Student: The target is a response regulator receiver domain-containing protein: MYYSCAIVDDEQHAIDVLLDYIEDTHFLRLADAFDNPVDALKTISAGDQIDFLFLDIDMDGMKGTELSQHLRSKARFVIYASSHLENEVRRIDSNFECYLGKPISMKRFTGTIDKLLRLNNLPMNN

The starting binder is a nanobody: QVQLVETGGGLVQPGGSLRLSCTASGFTSIYGSMTWYRQAPGKQRELVAVIDLKRGKTNYTDSVRGRFTISRDNTKNMVYLQMNSLKPEDTAVYYCNVGLDSSWGQGTQVTVSS

Computed backbone of the complex, before any changes:
Amino acid sequence: MYYSCAIVDDEQHAIDVLLDYIEDTHFLRLADAFDNPVDALKTISAGDQIDFLFLDIDMDGMKGTELSQHLRSKARFVIYASSHLENEVRRIDSNFECYLGKPISMKRFTGTIDKLLRLNNLPMNN
Amino acid sequence: QVQLVETGGGLVQPGGSLRLSCTASGFTSIYGSMTWYRQAPGKQRELVAVIDLKRGKTNYTDSVRGRFTISRDNTKNMVYLQMNSLKPEDTAVYYCNVGLDSSWGQGTQVTVSS
């Protein structure tokens, strides 16, 4: 079994970092990535449910917290990938599963995924 | 919706070669990846090879590294798996997967036997 991932971040570098980490994690599958929140909203809303949605907060056109509100029923876990401090993110959206402060290391990425899976009694090695 | 059609499987002798094809109709992502998986009877589905669509970066499971090559046709939404130096252990149904669609195609049977 593989868990599907999607990335929304208007910075190509940030997308590339998460792409590399997902591709190096054998139980994850990259479903799609978007550099535009409007395209992400349209495509993800029309698609199947996803397991991990990685959102940047500050994007042109639409903030990631606004995008999350529209996509909550489409993602099992929402993870904010942000340079904002975590308490600032919680003031804006108190209802997210996890926070990854930029810059994101592989260790913190895998630790976050493992924590979410363990807390929800989901398998990691299929 | 993405529709996946795998072709090119067959019966080959050990040491032989096959080229698998996957047509991913309706797939429009520029950042996604295309992945080949395989499943032998009674075993879990395992990753074989992946190609990143934007950057062209490839990765392989250790058991096929150096023998299999994943590639992509830029103009036809097709992904290929060139399989060389085939071994009986490579016998499986091979599947491709792309995009947001969690559905699987029928797969293509590869049988390596003398």
């Amino acid at each position: 079994m593989y868990y599907s991932c999607a990335i929304v971040d208007d910075e190509q570098h940030a997308i590339d970092v998460l792409l590399d980490y997902i591709e190096d994690t054998h139980f994850l599958r990259l479903a799609d990535a978007f550099d535009n929140p409007v395209d992400a909203l349209k495509t993800i809303s029309a698609g199947d449910q996803i397991d991990f949605l990685f959102l940047d907060i500050d994007m042109d056109g639409m903030k990631g917290t606004e995008l999350s509100q529209h996509l909550r029923s489409k993602a099992r876990f929402v993870i904010y990938a942000s340079s904002h401090l975590e308490n600032e993110v919680r003031r804006i959206d108190s209802n997210f599963e996890c926070y990854l402060g930029k810059p994101i290391s592989m260790k913190r990425f895998t630790g976050t995924i493992d924590k979410l899976l363990r807390l929800n009694n989901l398998p990691m090695n299929n | 919706q993405v529709q996946l059609v795998e072709t090119g499987g067959g019966l080959v002798q050990p040491g032989g070669s096959l080229r698998l094809s996957c047509t991913a109709s309706g797939f429009t992502s520029i950042y996604g990846s295309m992945t080949w998986y395989r499943q032998a009877p009674g075993k879990q589905r395992e990753l074989v090879a992946v190609i990143d669509l934007k950057r062209g970066k490839t990765n392989y499971t250790d058991s096929v590294r150096g023998r299999f090559t994943i590639s992509r046709d830029n103009t036809k939404n097709m992904v290929y798996l060139q399989m060389n130096s085939l071994k009986p252990e490579d016998t499986a149904v091979y599947y491709c997967n792309v995009g947001l669609d969690s559905s699987w195609g029928q797969g293509t049977q590869v049988t390596v036997s003398s």

Where do they meet?

Tutor: The structures and outcomes here are all computed, so read every effect on binding as a prediction rather than a measurement. Numbering runs sequentially along each chain, without an antibody scheme.

The target offers a helical surface bearing Gln12, Ile15, Leu19, Asp20 and Glu23, beside a strand running through Arg29 to Phe34. In the binder's CDR1, Ser29 hydrogen-bonds to target Asp32, and Tyr31 lies against target Gln12, Ile15 and Ala33. CDR2 faces the acidic helix, while Leu100 of CDR3 nestles among target Ala31, Asp32, Thr43 and Ile44.

Student: Is Gly99Ser a neutral change as far as binding goes?

Tutor: No, it's predicted to be detrimental. The backbone of Gly99, in CDR3, hydrogen-bonds to target Arg29, whereas the serine variant has no reliable placement. There may be little room for a side chain, or the loop may need glycine's flexibility. The starting design remains the current lead.

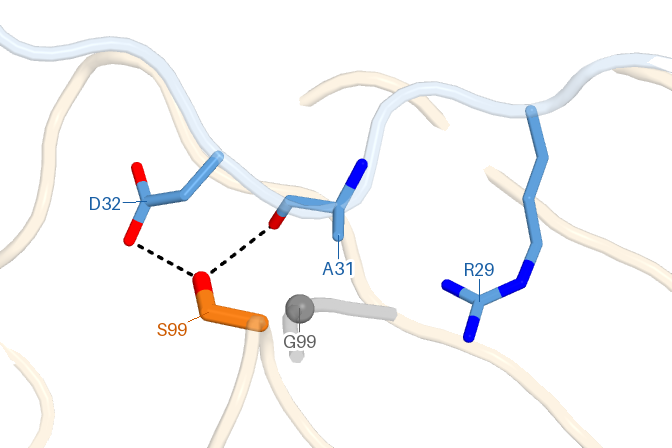
Gly99Ser near target Arg29, Ala31 and Asp32, with the old side chain gray, the new one orange and target residues blue. Here and below, any dashes link polar atoms that lie close in one sampled model; the text follows the consensus of the predictions, so the two can differ.

Student: Is predicted binding lower or higher after Lys54Tyr?

Tutor: Much higher, and this becomes the current lead. Lys54 in CDR2 only grazes target Gln12. Tyrosine hydrogen-bonds to that glutamine and rests against target Leu19, so a ring with a polar tip seems well suited to this partly greasy, partly polar patch.

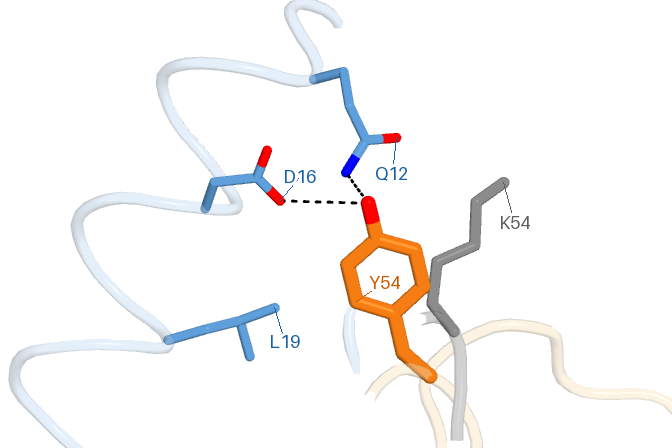
Lys54Tyr with target Gln12, Asp16 and Leu19.

Student: Any binding penalty from Tyr31Phe?

Tutor: Yes, a large predicted penalty. The CDR1 ring still meets target Gln12 and Ala33, but loses the hydrogen bond to Gln12 and the contact with Ile15. Only the hydroxyl is removed, which suggests that it both bonds and seats the ring.

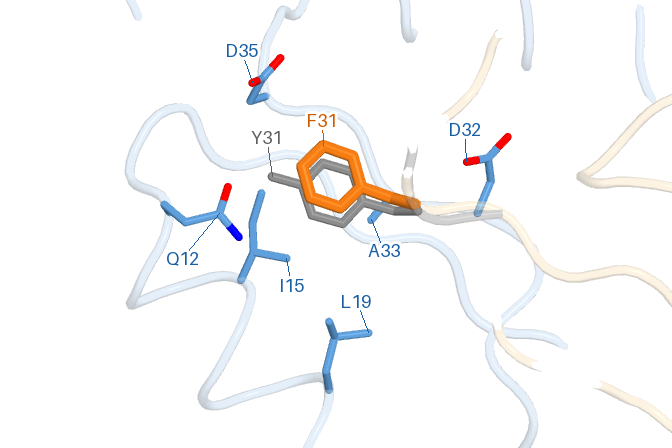
Tyr31Phe with target Gln12, Ile15 and Ala33.

Student: Does Ser33Tyr+Lys57Arg confer improved recognition of the target?

Tutor: No, modelled recognition worsens sharply. In the current lead, Ser33 of CDR1 hydrogen-bonds to the backbone of target Leu30 and Ala31, and Lys57 of CDR2 leans on target Glu23. The variant finds no convincing pose. Tyrosine may be too bulky so near the strand, but this round can't separate the substitutions.

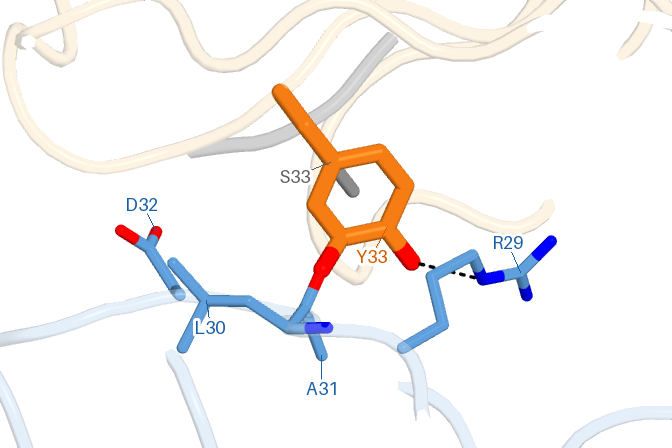
Ser33Tyr beside target Arg29 through Asp32.

Student: Is Gly99Leu neutral for binding?

Tutor: No, it's predicted to be very detrimental. Gly99 now just brushes target Arg29, Ala31 and Asp32, and with leucine the binder can't be placed reliably. Like the serine result, this suggests a tight spot or a bend that needs glycine.

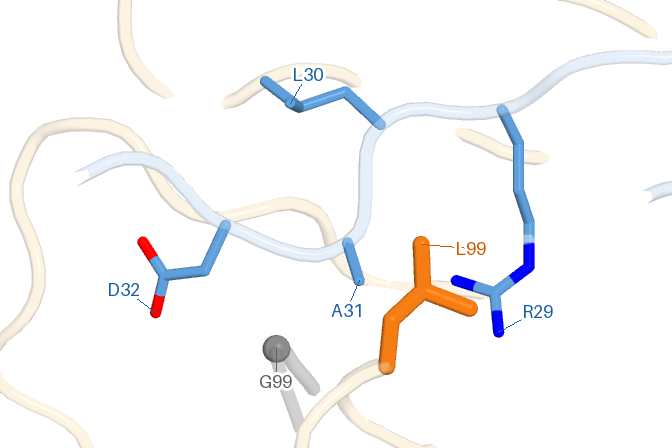
Gly99Leu laid onto the earlier design's pose, beside target Arg29 through Asp32.

Student: Does binding come out lower or higher after Ser29Lys?

Tutor: Neither; the prediction is essentially the same. Serine's hydrogen bond to target Asp32 gives way to a salt bridge and packing there. Other contacts reshuffle: binder Arg55, for instance, gains a salt bridge to target Asp24 but leaves target Leu19. Gains and losses may cancel, and Ser29 stays.

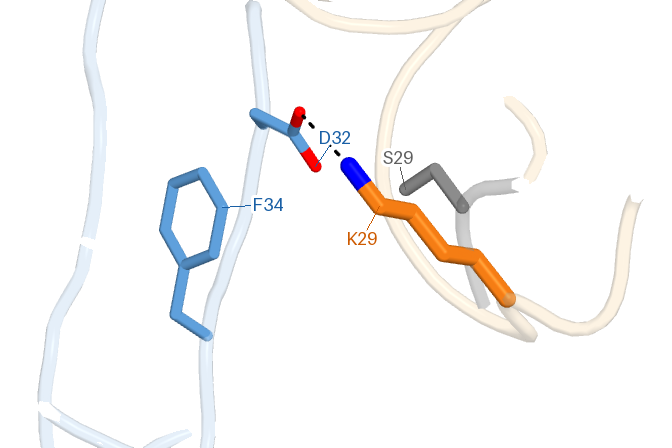
Ser29Lys with target Asp32 and Phe34.

Student: Is there a binding penalty from Ser29Asp?

Tutor: Yes, a heavy one is expected. Serine hydrogen-bonds to target Asp32, but with aspartate no dependable complex emerges. Repulsion between carboxylates is a likely reason, since neutral serine and positive lysine are both accepted.

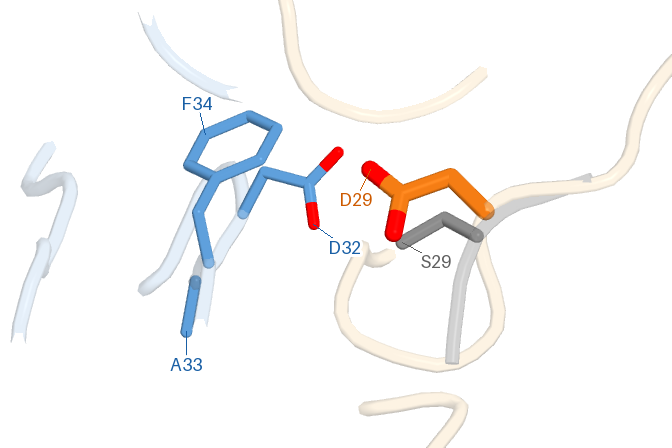
Ser29Asp overlaid on the earlier design's pose, with target Asp32, Ala33 and Phe34.

Student: Does Gly32Arg+Ser33Arg improve recognition?

Tutor: No, predicted recognition is far worse. These CDR1 residues hold the target strand, Gly32 through a backbone hydrogen bond to Asp32 and Ser33 through bonds to Leu30 and Ala31. With arginines the pose is uncertain. Long side chains probably crowd that close approach, though neither can be blamed individually here.

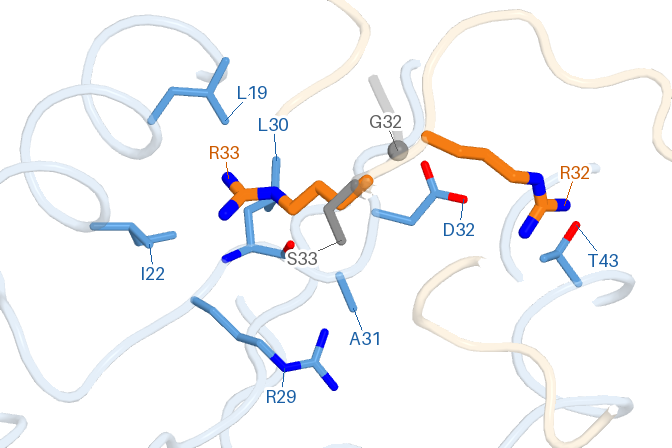
Gly32Arg+Ser33Arg laid onto the earlier design's pose, near target Leu19 and Arg29 through Asp32.

Student: Is Asp101Asn a neutral substitution?

Tutor: No, it's predicted to benefit binding, and it joins Tyr54 in the current lead. Either residue at this CDR3 position only skims target Asp48, although binder Ser102 now settles against that aspartate. Relief of charge repulsion is conceivable, but such faint contacts don't establish a cause.

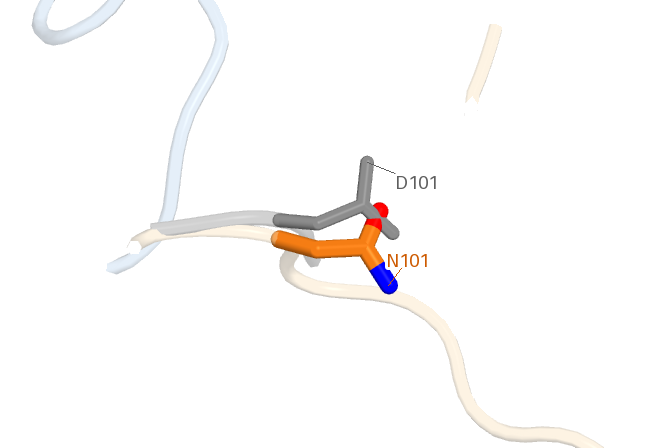
Asp101Asn, with no target residue close enough to draw.

Student: Is modelled binding weaker or stronger after Asn59His?

Tutor: Neither; it's about the same. Asn59 in CDR2 hardly reaches target Glu23, while histidine lies against target Tyr2 and hydrogen-bonds to it. Added contacts needn't make a better design, and the substitution isn't kept.

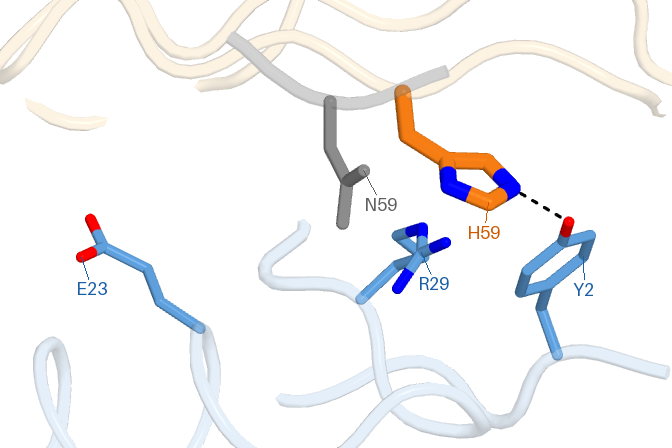
Asn59His with target Tyr2, Glu23 and Arg29.

Student: Any cost to binding from Ile30Asn?

Tutor: None is predicted, and no bonus either. Neither side chain keeps a lasting contact with the target from this CDR1 position, which probably explains the indifference. The current lead is unchanged.

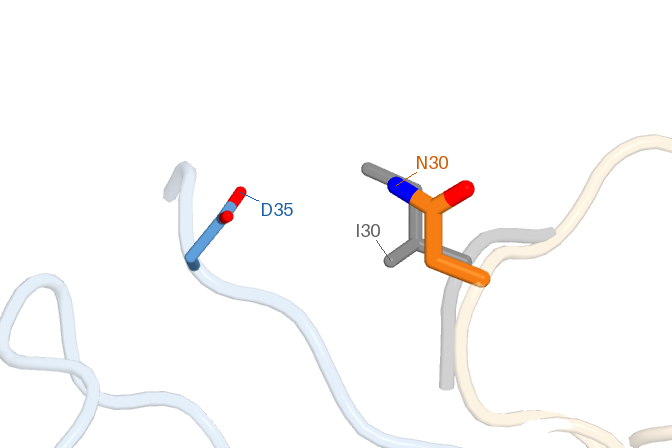
Ile30Asn with target Asp35.

Student: Does Tyr31Ser give better recognition of the target?

Tutor: No, computed recognition worsens. Tyrosine's hydrogen bond to target Gln12 and its ring contacts disappear, and the binder shifts. Serine touches target Leu19, and both it and binder Ile30 pair with the backbone of target Ala33. Meanwhile, binder Gly32 and Ser33 lose bonds to target Asp32 and Ala31, respectively. The new arrangement apparently doesn't repay those losses.

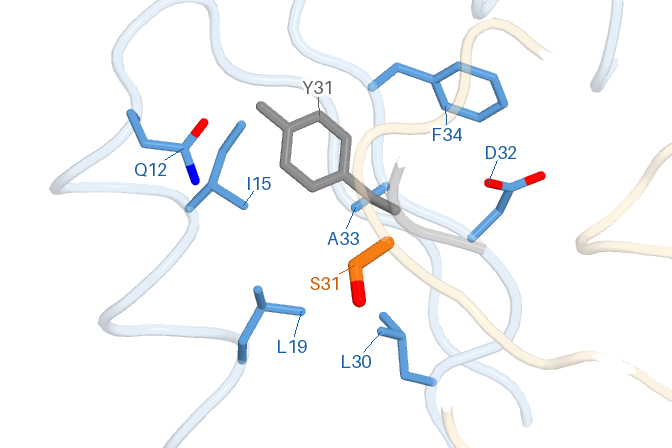
Tyr31Ser with target Gln12, Ile15, Leu19 and Ala33.

Student: Is Tyr31Leu+Asn59Phe neutral as far as binding goes?

Tutor: No, it's expected to be severely detrimental. The pair replaces a ring well engaged with target Gln12, Ile15, Ala33 and Asp35, plus an asparagine scarcely touching target Glu23, and leaves no trustworthy pose. Earlier rounds make losing Tyr31 the likelier cause, but Phe59 could contribute.

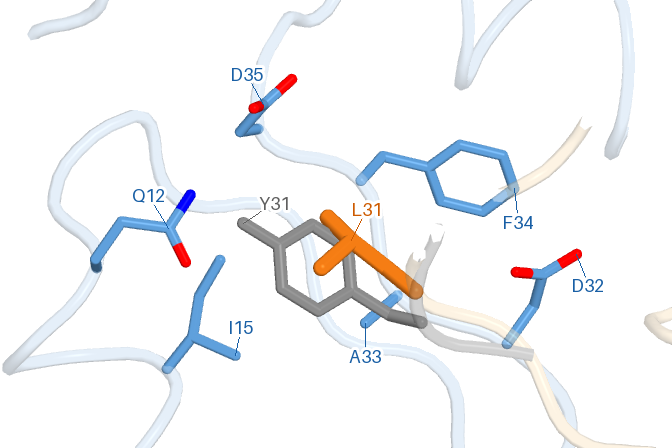
Tyr31Leu with target Gln12, Ile15, Ala33 and Asp35.

Student: Is binding lower or higher after Gly99Asp?

Tutor: Far lower, by prediction. Glycine sits lightly against target Arg29, Ala31 and Asp32. Aspartate might seem a partner for that arginine, yet no credible pose results. Polar, greasy and acidic replacements all fare worse, pointing to space or backbone shape as the constraint.

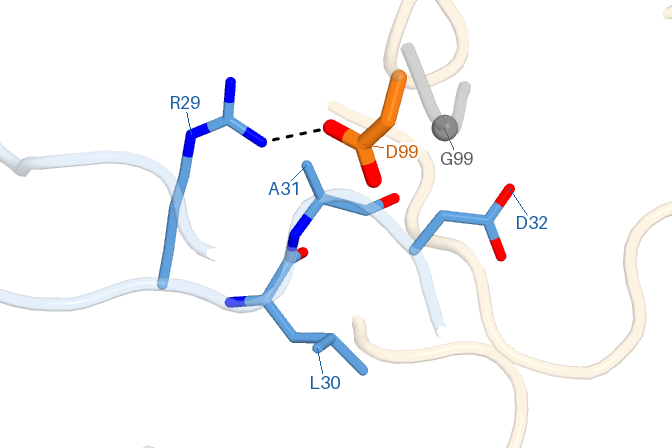
Gly99Asp beside target Arg29 through Asp32.

Student: Any binding penalty from Ser29Ala+Tyr54Asp?

Tutor: Yes, a steep predicted penalty, with no settled placement. Alanine can't reproduce serine's side-chain bond to target Asp32. Aspartate replaces a tyrosine that now hydrogen-bonds to target Gln12 and Asp16 and covers Leu19, and it brings negative charge toward an acidic helix. Either substitution, or both, could be responsible.

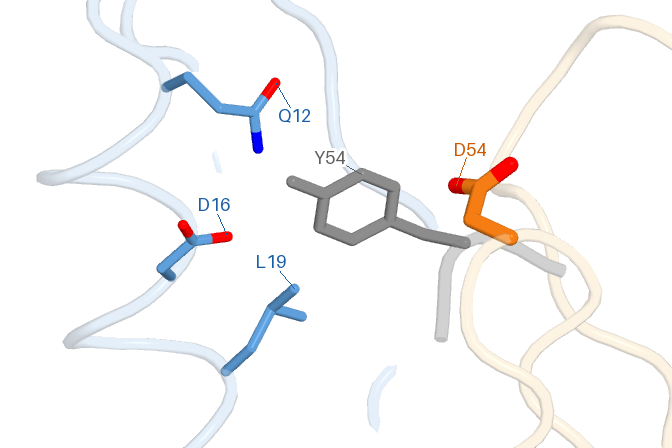
Tyr54Asp overlaid on the earlier design's pose, with target Gln12, Asp16 and Leu19.

Student: Does Ser33Arg alone confer improved recognition?

Tutor: No, modelled recognition worsens greatly. Serine's hydrogen bonds to the backbone of target Leu30 and Ala31 vanish, and arginine presses against target Arg29, positive beside positive. Binder Leu47 also loses touch with target Tyr2. Along with the paired substitutions, this suggests that position 33 needs a small hydrogen-bonding residue.

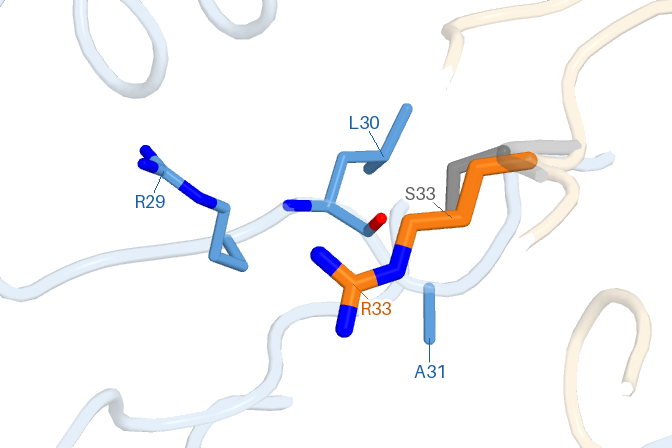
Ser33Arg with target Arg29, Leu30 and Ala31.

Student: Is Asn101Glu a neutral change for binding?

Tutor: Yes, it's predicted to be neutral, so Asn101 stays. Both residues make only glancing contact with target Asp48. Glutamate restores a negative charge without evident cost, so charge alone doesn't explain why asparagine outperforms aspartate.

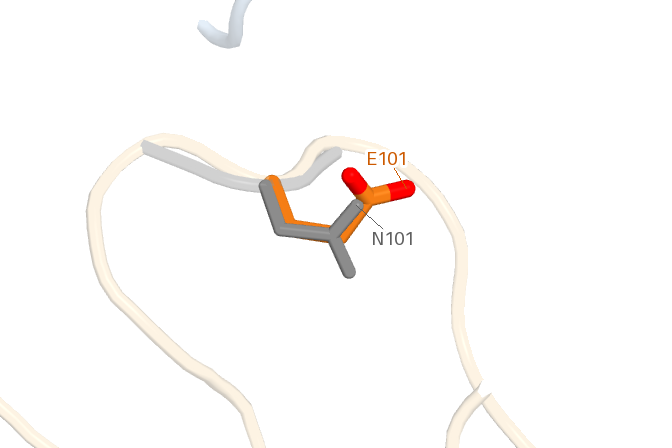
Asn101Glu, with no target residue near enough to show.

Student: Is expected binding lower or higher after Ile30Lys+Asp52Tyr?

Tutor: Higher, and both enter the current lead. Lys30 hydrogen-bonds to target Gln12, where isoleucine has no stable partner. In CDR2, Asp52 sits near the like charge of target Glu23; tyrosine instead lies against Glu23 and Leu30 and hydrogen-bonds to the latter's backbone. Binder Ser33 and Val50 also pick up target Arg29, and binder Lys57 forms a salt bridge with target Asp24. Trading repulsion for packing plausibly helps, but the credit belongs to the pair.

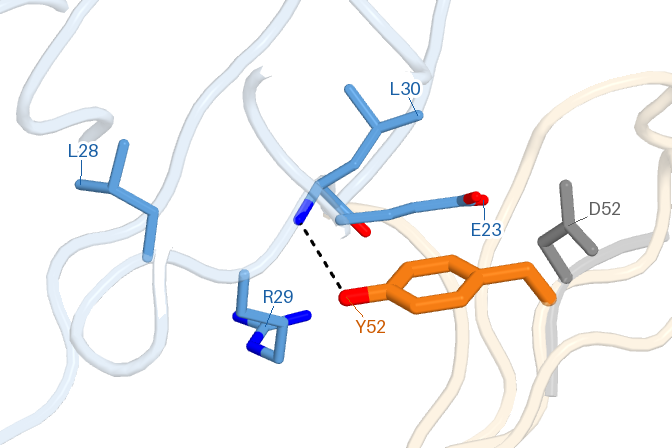
Asp52Tyr with target Glu23, Leu28, Arg29 and Leu30.

Student: Which design is best overall?

Tutor: The one carrying Ile30Lys+Asp52Tyr+Lys54Tyr+Asp101Asn, which has a confidently modelled interface and is predicted to be far better than the start: QVQLVETGGGLVQPGGSLRLSCTASGFTSKYGSMTWYRQAPGKQRELVAVIYLYRGKTNYTDSVRGRFTISRDNTKNMVYLQMNSLKPEDTAVYYCNVGLNSSWGQGTQVTVSS

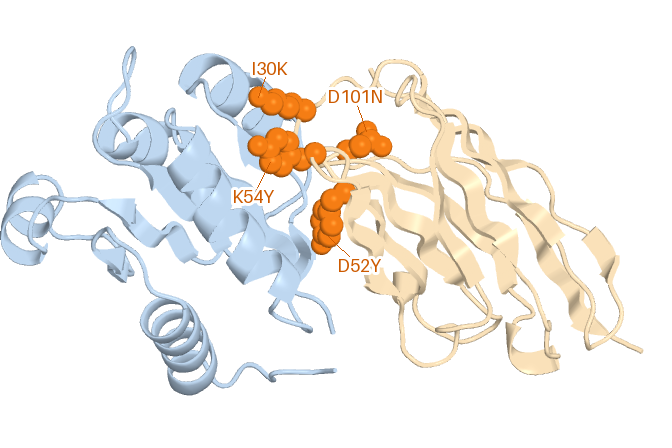
The whole final complex, with the target pale blue, the binder pale orange and side chains that differ from the start as orange spheres.

Student: So what does this target want from a binder?

Tutor: The predictions favor small residues along the target strand and tyrosines toward its helix. Binder Gly32 and Ser33 hydrogen-bond to the strand, Gly99 is best left without a side chain, and position 29 suits serine or lysine opposite target Asp32. Binder Tyr31 and Tyr54 combine packing with hydrogen bonds to target Gln12, and Tyr52 is favored together with Lys30. Binder Arg55 and Lys57 complement the acidic helix, and Leu100 fills a largely hydrophobic patch, though no round isolates their contributions. Position 101 does better with asparagine or glutamate than aspartate.

The same predictions argue against replacing Tyr31 or Gly99, adding bulk at position 33, or setting like charges against target Asp32 or Arg29.